Engineer: The target is a DUF3291 domain-containing protein from Streptomyces: MRQTIVRSPWQPGPRTGTSDGPALVSVTDFTADTFRQSWSVALAGLRLRRTWPVTPGAIGLWLWADPMRRRSGSVSVWTDEERLGEFIGRSDHVQIMRAHRGRGLLRSTAWESERFDMAGAWAHAHRFITEEHS

The starting design is a minibinder of 82 residues: HLSEEERAELRERLTTALAHRAFSVLDGALEPYDAWKARAAAAGEEPDGESEEGRRVRRIGKTALTIILTLYALIIWVQDNL

Structure prediction before any mutation:
């Protein structure tokens, strides 16, 4: 089945130029039940992206979508797991999760790298995004 | 005229540019939508889709969706034909 993944420009976070150590990459993949819900999630992602320059511990972010399959998500890069956890618990993120609970299927993955490699991070994320899943 | 390597590079460049444009269009439509909701909230009301502002926001959203779908179709064409 053909997938067409569109990717946003890289959005730097406050730590984009300072990480020489390990990085944590987090990938989210949401399949919305309807195109209306898919649009809603995409807008929510853009709002979160606007906060990226001041998101503690963030190295950077891509947003991605496969519009015809009602799929969208993010690839976010962090200095450590604690910073990702703080972001997940942030009130705006929690409200987005609540608004879309039961409105589709969310899956995610995360991994650590000893050194952040932007091209390698995307390649790994793209494999997760495009793999067949039941 | 173009080598396989040159075609692959062009595909990647065009796909990237079209995708970035689509995200830019979507981001541009977000501002009037958010302003419309914020204005209603400041008045203690639900946003009115039948007001002049509500109709304008809907028109902007429909135009943005049309443009985004066109850009997406172009990406598919580039991937399939270039």
């Amino acid at each position: 089945m053909r997938q067409t993944i569109v990717r946003s420009p890289w959005q730097p976070g406050p730590r984009t130029g300072t990480s020489d150590g390990p990085a944590l990459v987090s990938v989210t993949d949401f399949t919305a039940d309807t195109f209306r819900q898919s649009w809603s999630v995409a807008l929510a992602g853009l709002r979160l992206r606007r906060t990226w320059p001041v998101t503690p511990g963030a190295i950077g972010l891509w947003l991605w979508a496969d519009p015809m399959r009602r799929r969208s998500g993010s690839v976010s890069v962090w200095t450590d797991e604690e910073r990702l956890g703080e972001f997940i618990g942030r009130s705006d993120h929690v409200q987005i999760m609540r608004a879309h609970r039961g409105r589709g299927l969310l899956r995610s993955t995360a991994w650590e790298s000893e050194r952040f490699d932007m091209a390698g991070a995307w390649a790994h994320a793209h494999r997760f995004i495009t793999e067949e899943h039941s | 005229h173009l080598s396989e390597e040159e075609r692959a590079e062009l595909r990647e460049r065009l796909t990237t540019a079209l995708a970035h444009r689509a995200f830019s269009v979507l981001d541009g439509a977000l501002e009037p939508y958010d302003a419309w909701k914020a204005r209603a909230a400041a008045a203690g009301e639900e946003p009115d889709g039948e007001s002049e502002e509500g109709r304008r926001v809907r028109r902007i959203g429909k135009t943005a969706l049309t443009i985004i779908l066109t850009l997406y179709a172009l990406i598919i064409w580039v991937q399939d034909n270039l």

How does it sit on the target?

Analyst: Each effect is judged from a predicted interface, so structures and outcomes alike are computed, not measured. On binder helix 1, A19, H20 and F23 cover the target's stretch from V6 to P9, and F23 also reaches strand residues L63 and W64. Binder L26 and L30 lie against a helical patch of target W39, L43, L46, R47 and R50, while D27 and D34 form salt bridges with R50 and R47, respectively. On binder helix 2, Y72 rests on target T4, V6, P67 and M68, and D80 pairs with target R2.

Engineer: What does H20→A do in the binder?

Analyst: Predicted binding is essentially unchanged. Histidine lies against target S8 and P9, whereas alanine makes no lasting contact, and the binder sits differently. Those contacts seem dispensable, though the shift complicates the comparison. The start remains our working design.

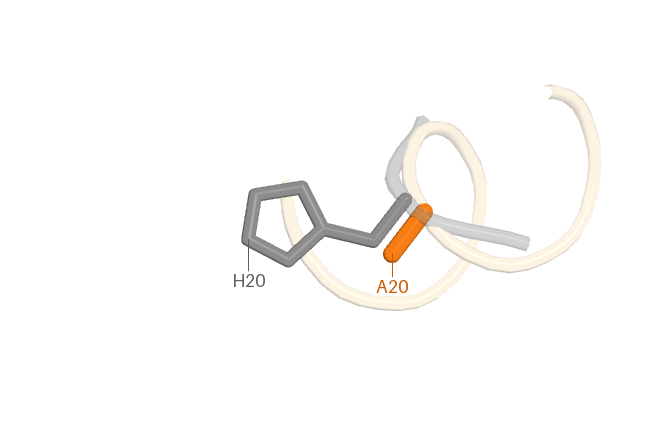
H20→A, with the old binder overlaid on the new pose and the old side chain gray, the new one orange and target residues blue in close-ups, though none is near enough here. In every panel, a dashed line is a polar contact in that particular model; the discussion ignores those that don't recur across predictions.

Engineer: What about F23→H, L30→V and D80→N together?

Analyst: They are predicted to impair binding severely. The original residues supply two hydrophobic contact patches and the salt bridge to target R2, and the variant cannot be placed reliably. Lost hydrophobic surface is a plausible cause, but no single substitution can be blamed.

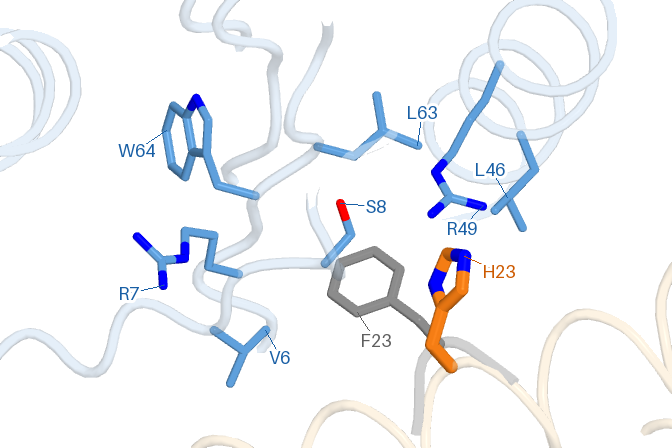
F23→H, overlaid on the earlier pose, near target V6, R7, S8, L63 and W64.

Engineer: And H20→F alone?

Analyst: Predicted binding is greatly impaired. Histidine's contact with target S8 and P9 gives way to an uncertain placement of the whole binder. Since alanine is tolerated, the trouble may be phenylalanine's nonpolar bulk more than the loss of histidine.

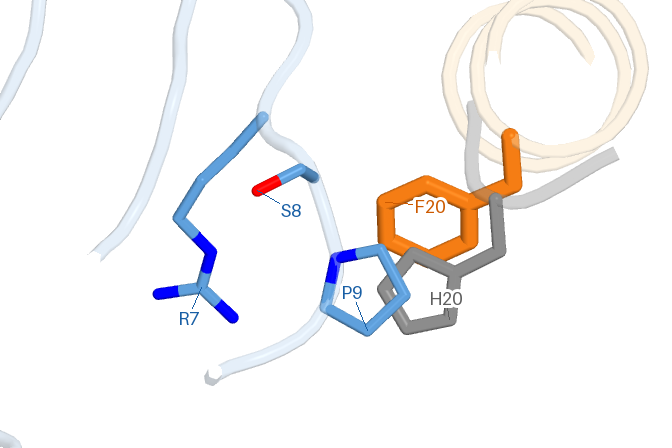
H20→F beside target R7, S8 and P9.

Engineer: How does D80→Q fare, on helix 2?

Analyst: It is predicted to improve binding greatly, and this variant becomes the working design. The salt bridge to target R2 disappears and glutamine finds no stable partner, but neighboring binder Q79 gains a backbone hydrogen bond to R2. Binder R11 also comes near that like-charged arginine, and Y72 stops packing against target M68. The new hydrogen bond may help, but these mixed changes do not explain so large a gain.

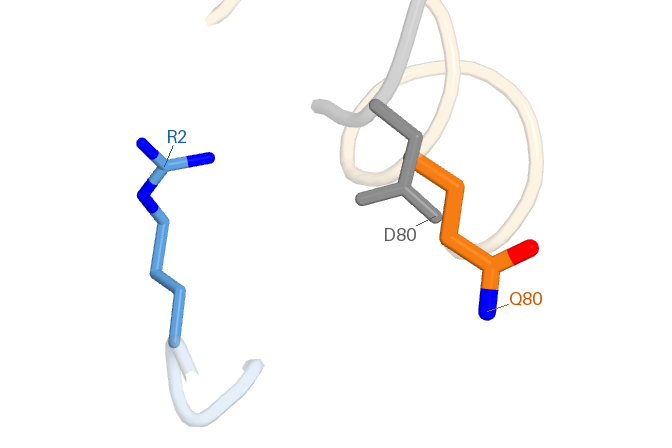
D80→Q with target R2.

Engineer: With Q80 in place, what does F23→S do?

Analyst: The prediction is sharply impaired binding. Phenylalanine spans target V6, R7, S8 and L63, while with serine no dependable arrangement emerges. A small polar side chain probably cannot cover that partly hydrophobic surface.

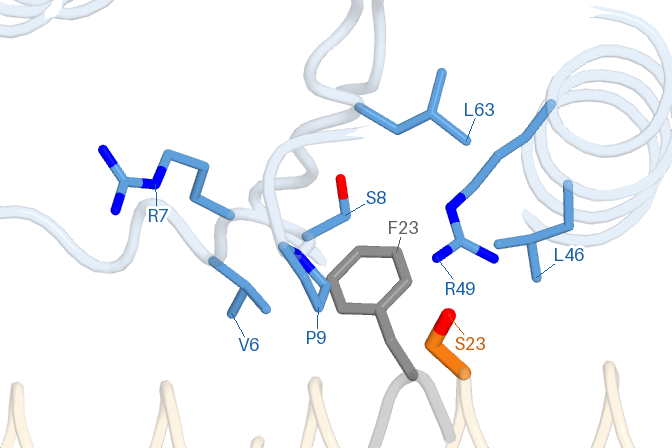
F23→S among target V6, R7, S8 and L63.

Engineer: Suppose the variant has R11→P, L26→Y and L30→P.

Analyst: That is predicted to impair binding heavily. In the working design, R11 is near target R2, L26 touches W39, L43 and L46, and L30 touches L43, L46, R47 and R50. The variant's position is unresolved. Prolines could disrupt helix 1 and tyrosine could crowd the patch, but their effects cannot be separated.

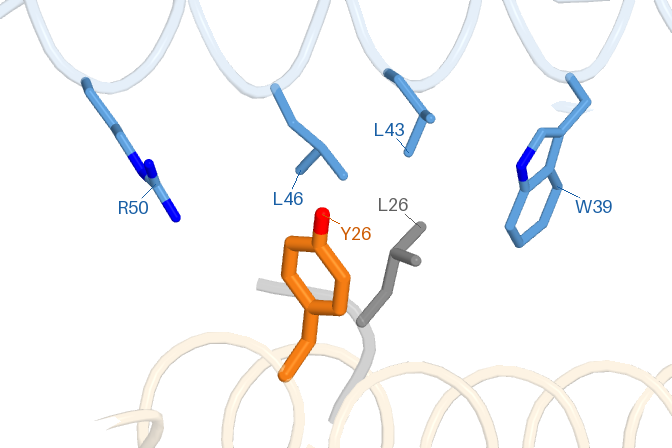
L26→Y, overlaid on the earlier pose, with target W39, L43, L46 and R50.

Engineer: What about L65→I with Y72→F?

Analyst: The pair is predicted to impair binding. Isoleucine packs against target W39, which leucine only grazes. However, F72 keeps just target P67, losing tyrosine's contact with V6 and its hydrogen bond to the M68 backbone. Binder I76 also trades target T4 for M68. The missing hydroxyl is a reasonable suspect, though it is not tested alone.

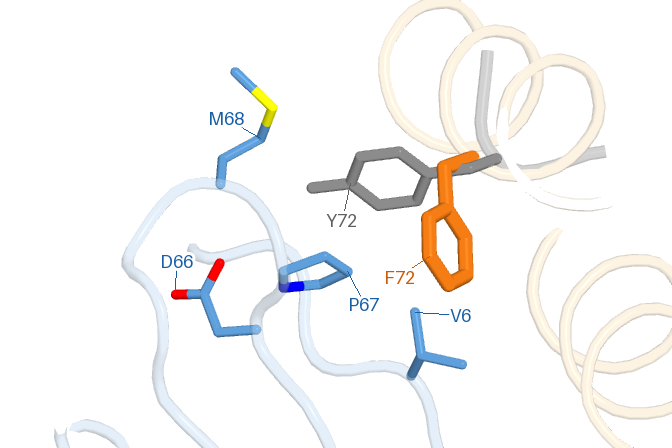
Y72→F with target V6, D66, P67 and M68.

Engineer: What happens with Y33→E?

Analyst: A large impairment of binding is predicted. Tyrosine only brushes target R47, and glutamate forms a salt bridge with it. But binder D34 loses its own bridge to R47, and H20 loses target S8. The adjacent acids may compete for one arginine, so a new salt bridge need not be a net gain.

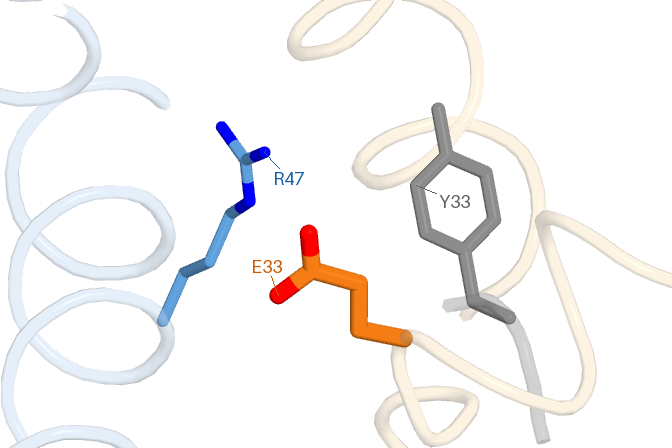
Y33→E and target R47, with the old binder overlaid on the new pose.

Engineer: And its neighbor, D34→Y?

Analyst: This substitution is predicted to impair binding. In the working design, aspartate bridges both target R47 and R50, whereas tyrosine simply leans on R47. Binder E31 picks up a bridge to R50, but L26 loses target L43 and L30 loses R50. A negative charge at position 34 appears to suit the arginine pair better than a ring.

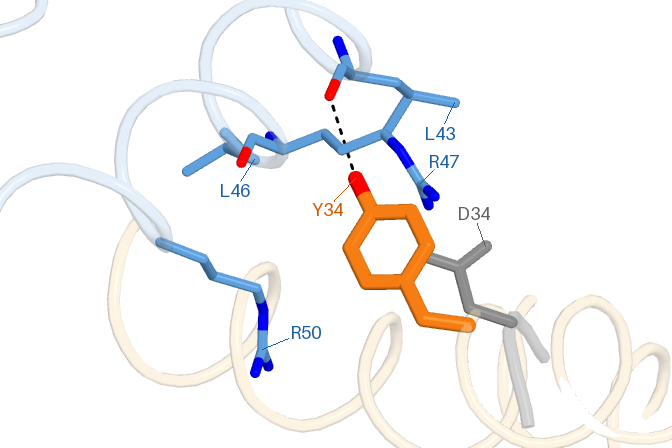
D34→Y near target L43, L46, R47 and R50.

Engineer: How do L30→I and I75→Y do together?

Analyst: They are predicted to impair binding strongly. I30 keeps target L46, R47 and R50 but misses L43. Y75 rests on target V6, where isoleucine only skims T4 and V6, yet binder F23 and Y72 both lose V6, and L26 loses L43. Tyrosine may displace its neighbors, or the branching of I30 may fit poorly.

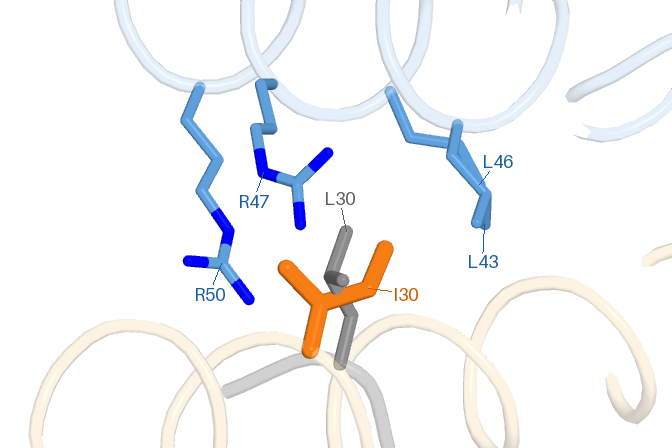
L30→I against target L43, L46, R47 and R50.

Engineer: What of H20→F, F23→W and D27→Y?

Analyst: Modelled binding is badly impaired, and the binder sits differently. F20 moves from target S8 and P9 to T4 and V6. Y27 gives up aspartate's salt bridge and backbone hydrogen bond with target R50 and occupies the site F23 held. W23 keeps V6 but otherwise shifts to target residues including W39, A42 and P67. The rings seem to favor a poorer alignment together, which says little about each alone.

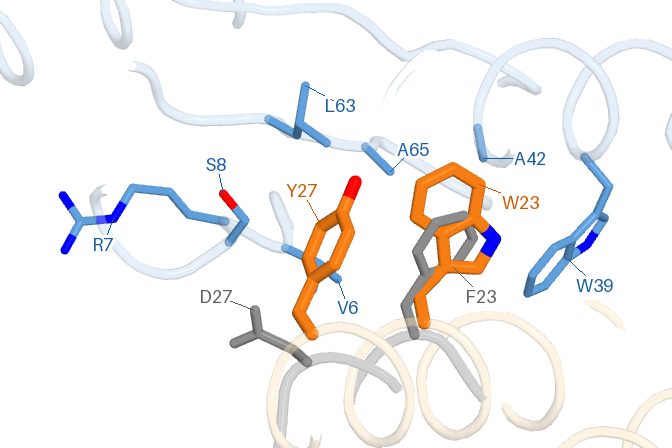
F23→W and D27→Y with target V6, R7, S8, W39, A42 and L63, the old binder overlaid on the new pose.

Engineer: And H20→Y with F23→I?

Analyst: This variant is predicted to impair binding substantially. The original pair covers target V6 through P9 and L63, and the replacements yield no trustworthy placement. A larger ring at 20 and a missing ring at 23 could each contribute.

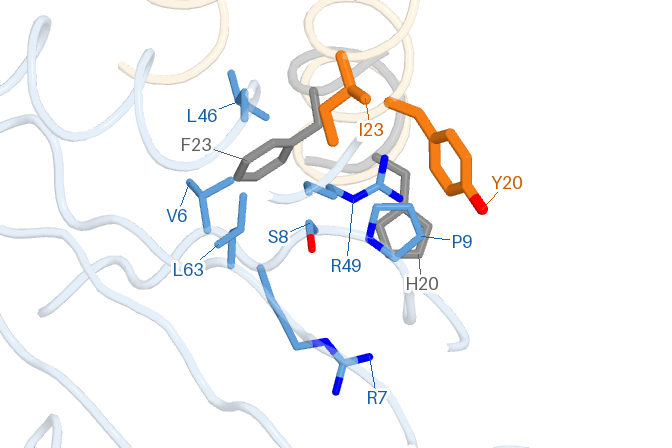
F23→I and H20→Y near target V6, R7, S8, P9 and L63.

Engineer: What does F23→Q give?

Analyst: Severely impaired binding is the prediction. Phenylalanine's packing on the target strands is replaced by no well-defined fit. Glutamine is longer than serine and also fares badly, suggesting that reach cannot stand in for a broad hydrophobic face.

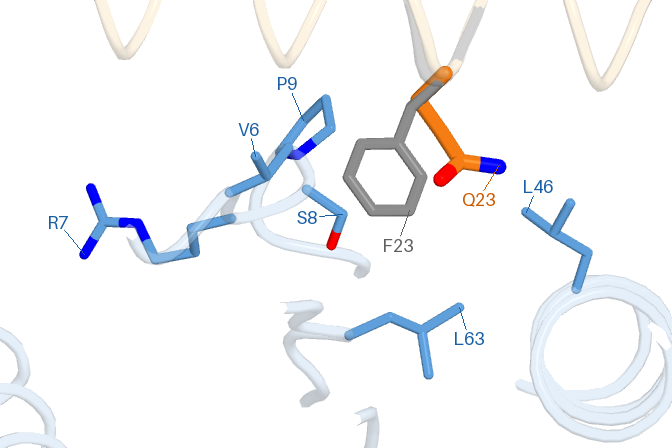
F23→Q, overlaid on the earlier pose, beside target V6, R7, S8 and L63.

Engineer: How about F23→W with S24→N?

Analyst: They are predicted to improve binding, and both join Q80 in the working design. Tryptophan keeps target V6, S8 and L63, drops R7, adds L46 and W64, and hydrogen-bonds to the V6 backbone. N24 grazes target P9, where serine has no regular partner. Binder D27 gains target L46 and I75 gains V6, while I76 loses T4. Tryptophan's larger ring and NH donor plausibly suit a hydrophobic site beside exposed backbone, but N24 may share the credit.

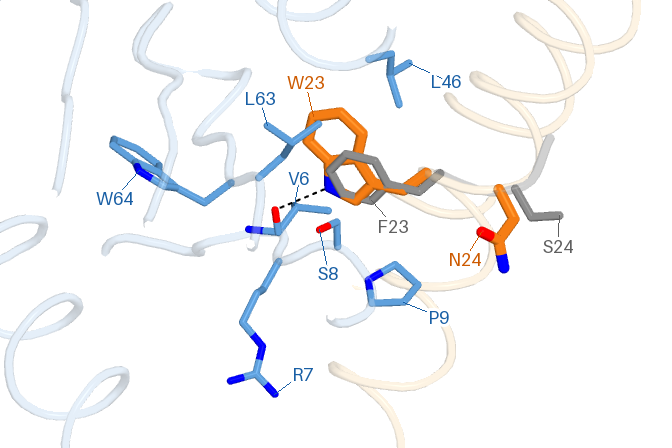
F23→W and S24→N with target V6, S8, P9, L46, L63 and W64.

Engineer: From there, what do R11→D, A19→I and Y72→I do?

Analyst: Together they are predicted to impair binding drastically. R11 has no stable contact by now, but A19 touches target V6, and Y72 touches V6 and P67 and bonds to the M68 backbone. The variant has no reliable docking position. Crowding at 19 and removal of the tyrosine are both possible causes.

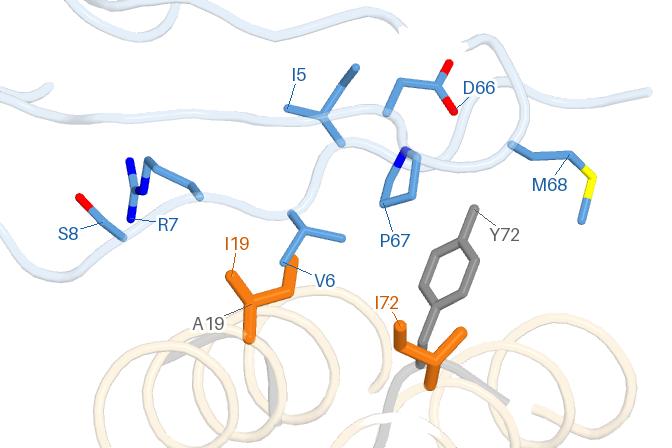
Y72→I and A19→I, overlaid on the earlier pose, near target V6, P67 and M68.

Engineer: And E9→A, E31→M and P32→V?

Analyst: Predicted binding improves, and the working design takes all three. Positions 9 and 32 make no lasting target contact before or after, and 31 only brushes target R50 either way. Binder D27 even loses its backbone hydrogen bond to R50, so the contacts do not explain the gain. Replacing proline might steady helix 1, but that is conjecture.

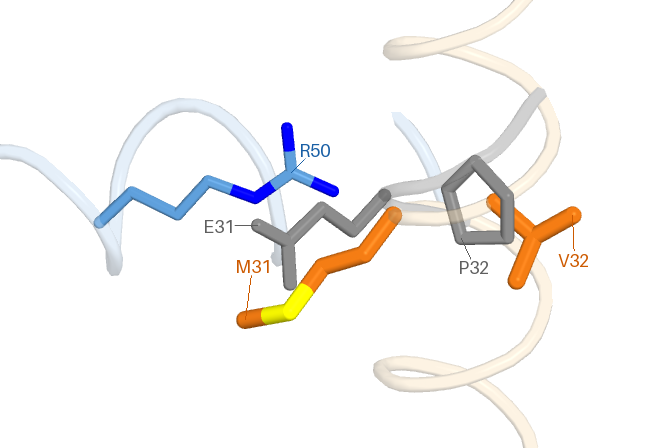
E31→M and P32→V with target R50.

Engineer: What happens with L26→D, L30→F and Y33→P?

Analyst: The combination is predicted to impair binding greatly, so the working design stands. The leucines cover the target's helical patch and Y33 grazes R47, but the variant cannot be positioned with confidence. A charge against hydrophobic residues, extra bulk and a proline in the helix could all contribute.

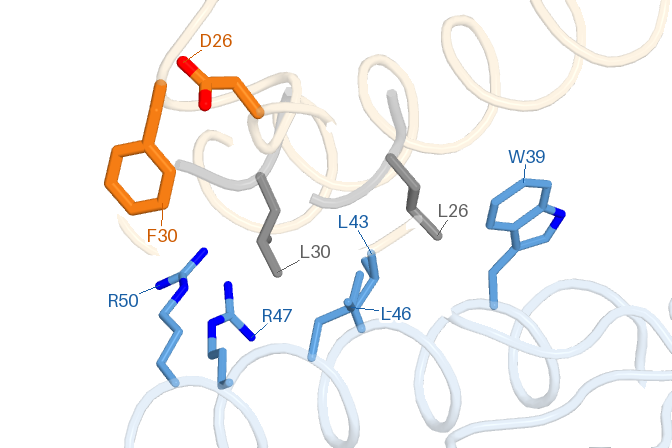
L26→D and L30→F, overlaid on the earlier pose, with target W39, L43, L46, R47 and R50.

Engineer: Which design ranks highest overall?

Analyst: The one carrying E9→A, F23→W, S24→N, E31→M, P32→V and D80→Q. Together these are predicted to improve binding greatly over the start, with a confidently modelled interface.

Its sequence is: HLSEEERAALRERLTTALAHRAWNVLDGALMVYDAWKARAAAAGEEPDGESEEGRRVRRIGKTALTIILTLYALIIWVQQNL

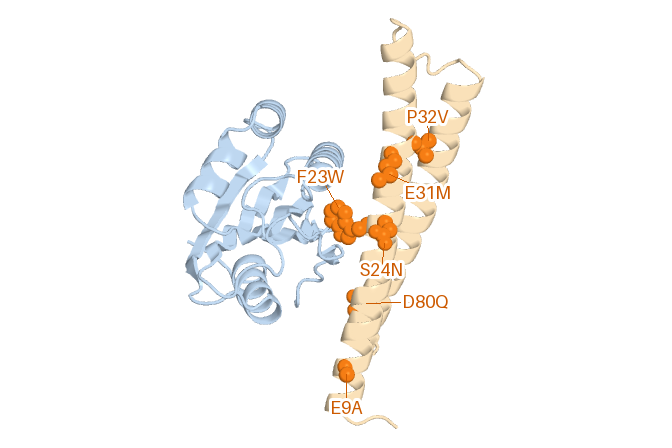
The final complex, with the target pale blue, the binder pale orange and side chains that differ from the start as orange spheres.

Engineer: So what does this target want from a binder?

Analyst: The predictions favor a large hydrophobic ring at binder position 23, best seen as tryptophan alongside N24, touching target V6, S8, A42, L46, L63 and W64 and bonding to the V6 backbone. They favor leucines at 26 and 30 over target L43 and L46, and aspartates at 27 and 34 facing the R47 and R50 pair. On helix 2, they favor tyrosine at 72, which packs on target V6, P67 and M68 and bonds to the M68 backbone. Around these, binder A19 and I75 meet target V6, L65 and I68 meet W39, and I76 meets T4. At 80, neutral glutamine is preferred to aspartate despite the lost salt bridge.

The predictions argue against serine or glutamine at 23, phenylalanine at 20, an extra acid at 33 and tyrosine in place of the acid at 34. New prolines in helix 1 and replacements at 26, 27, 30 or 72 also look unfavorable, though that evidence comes only from combined substitutions.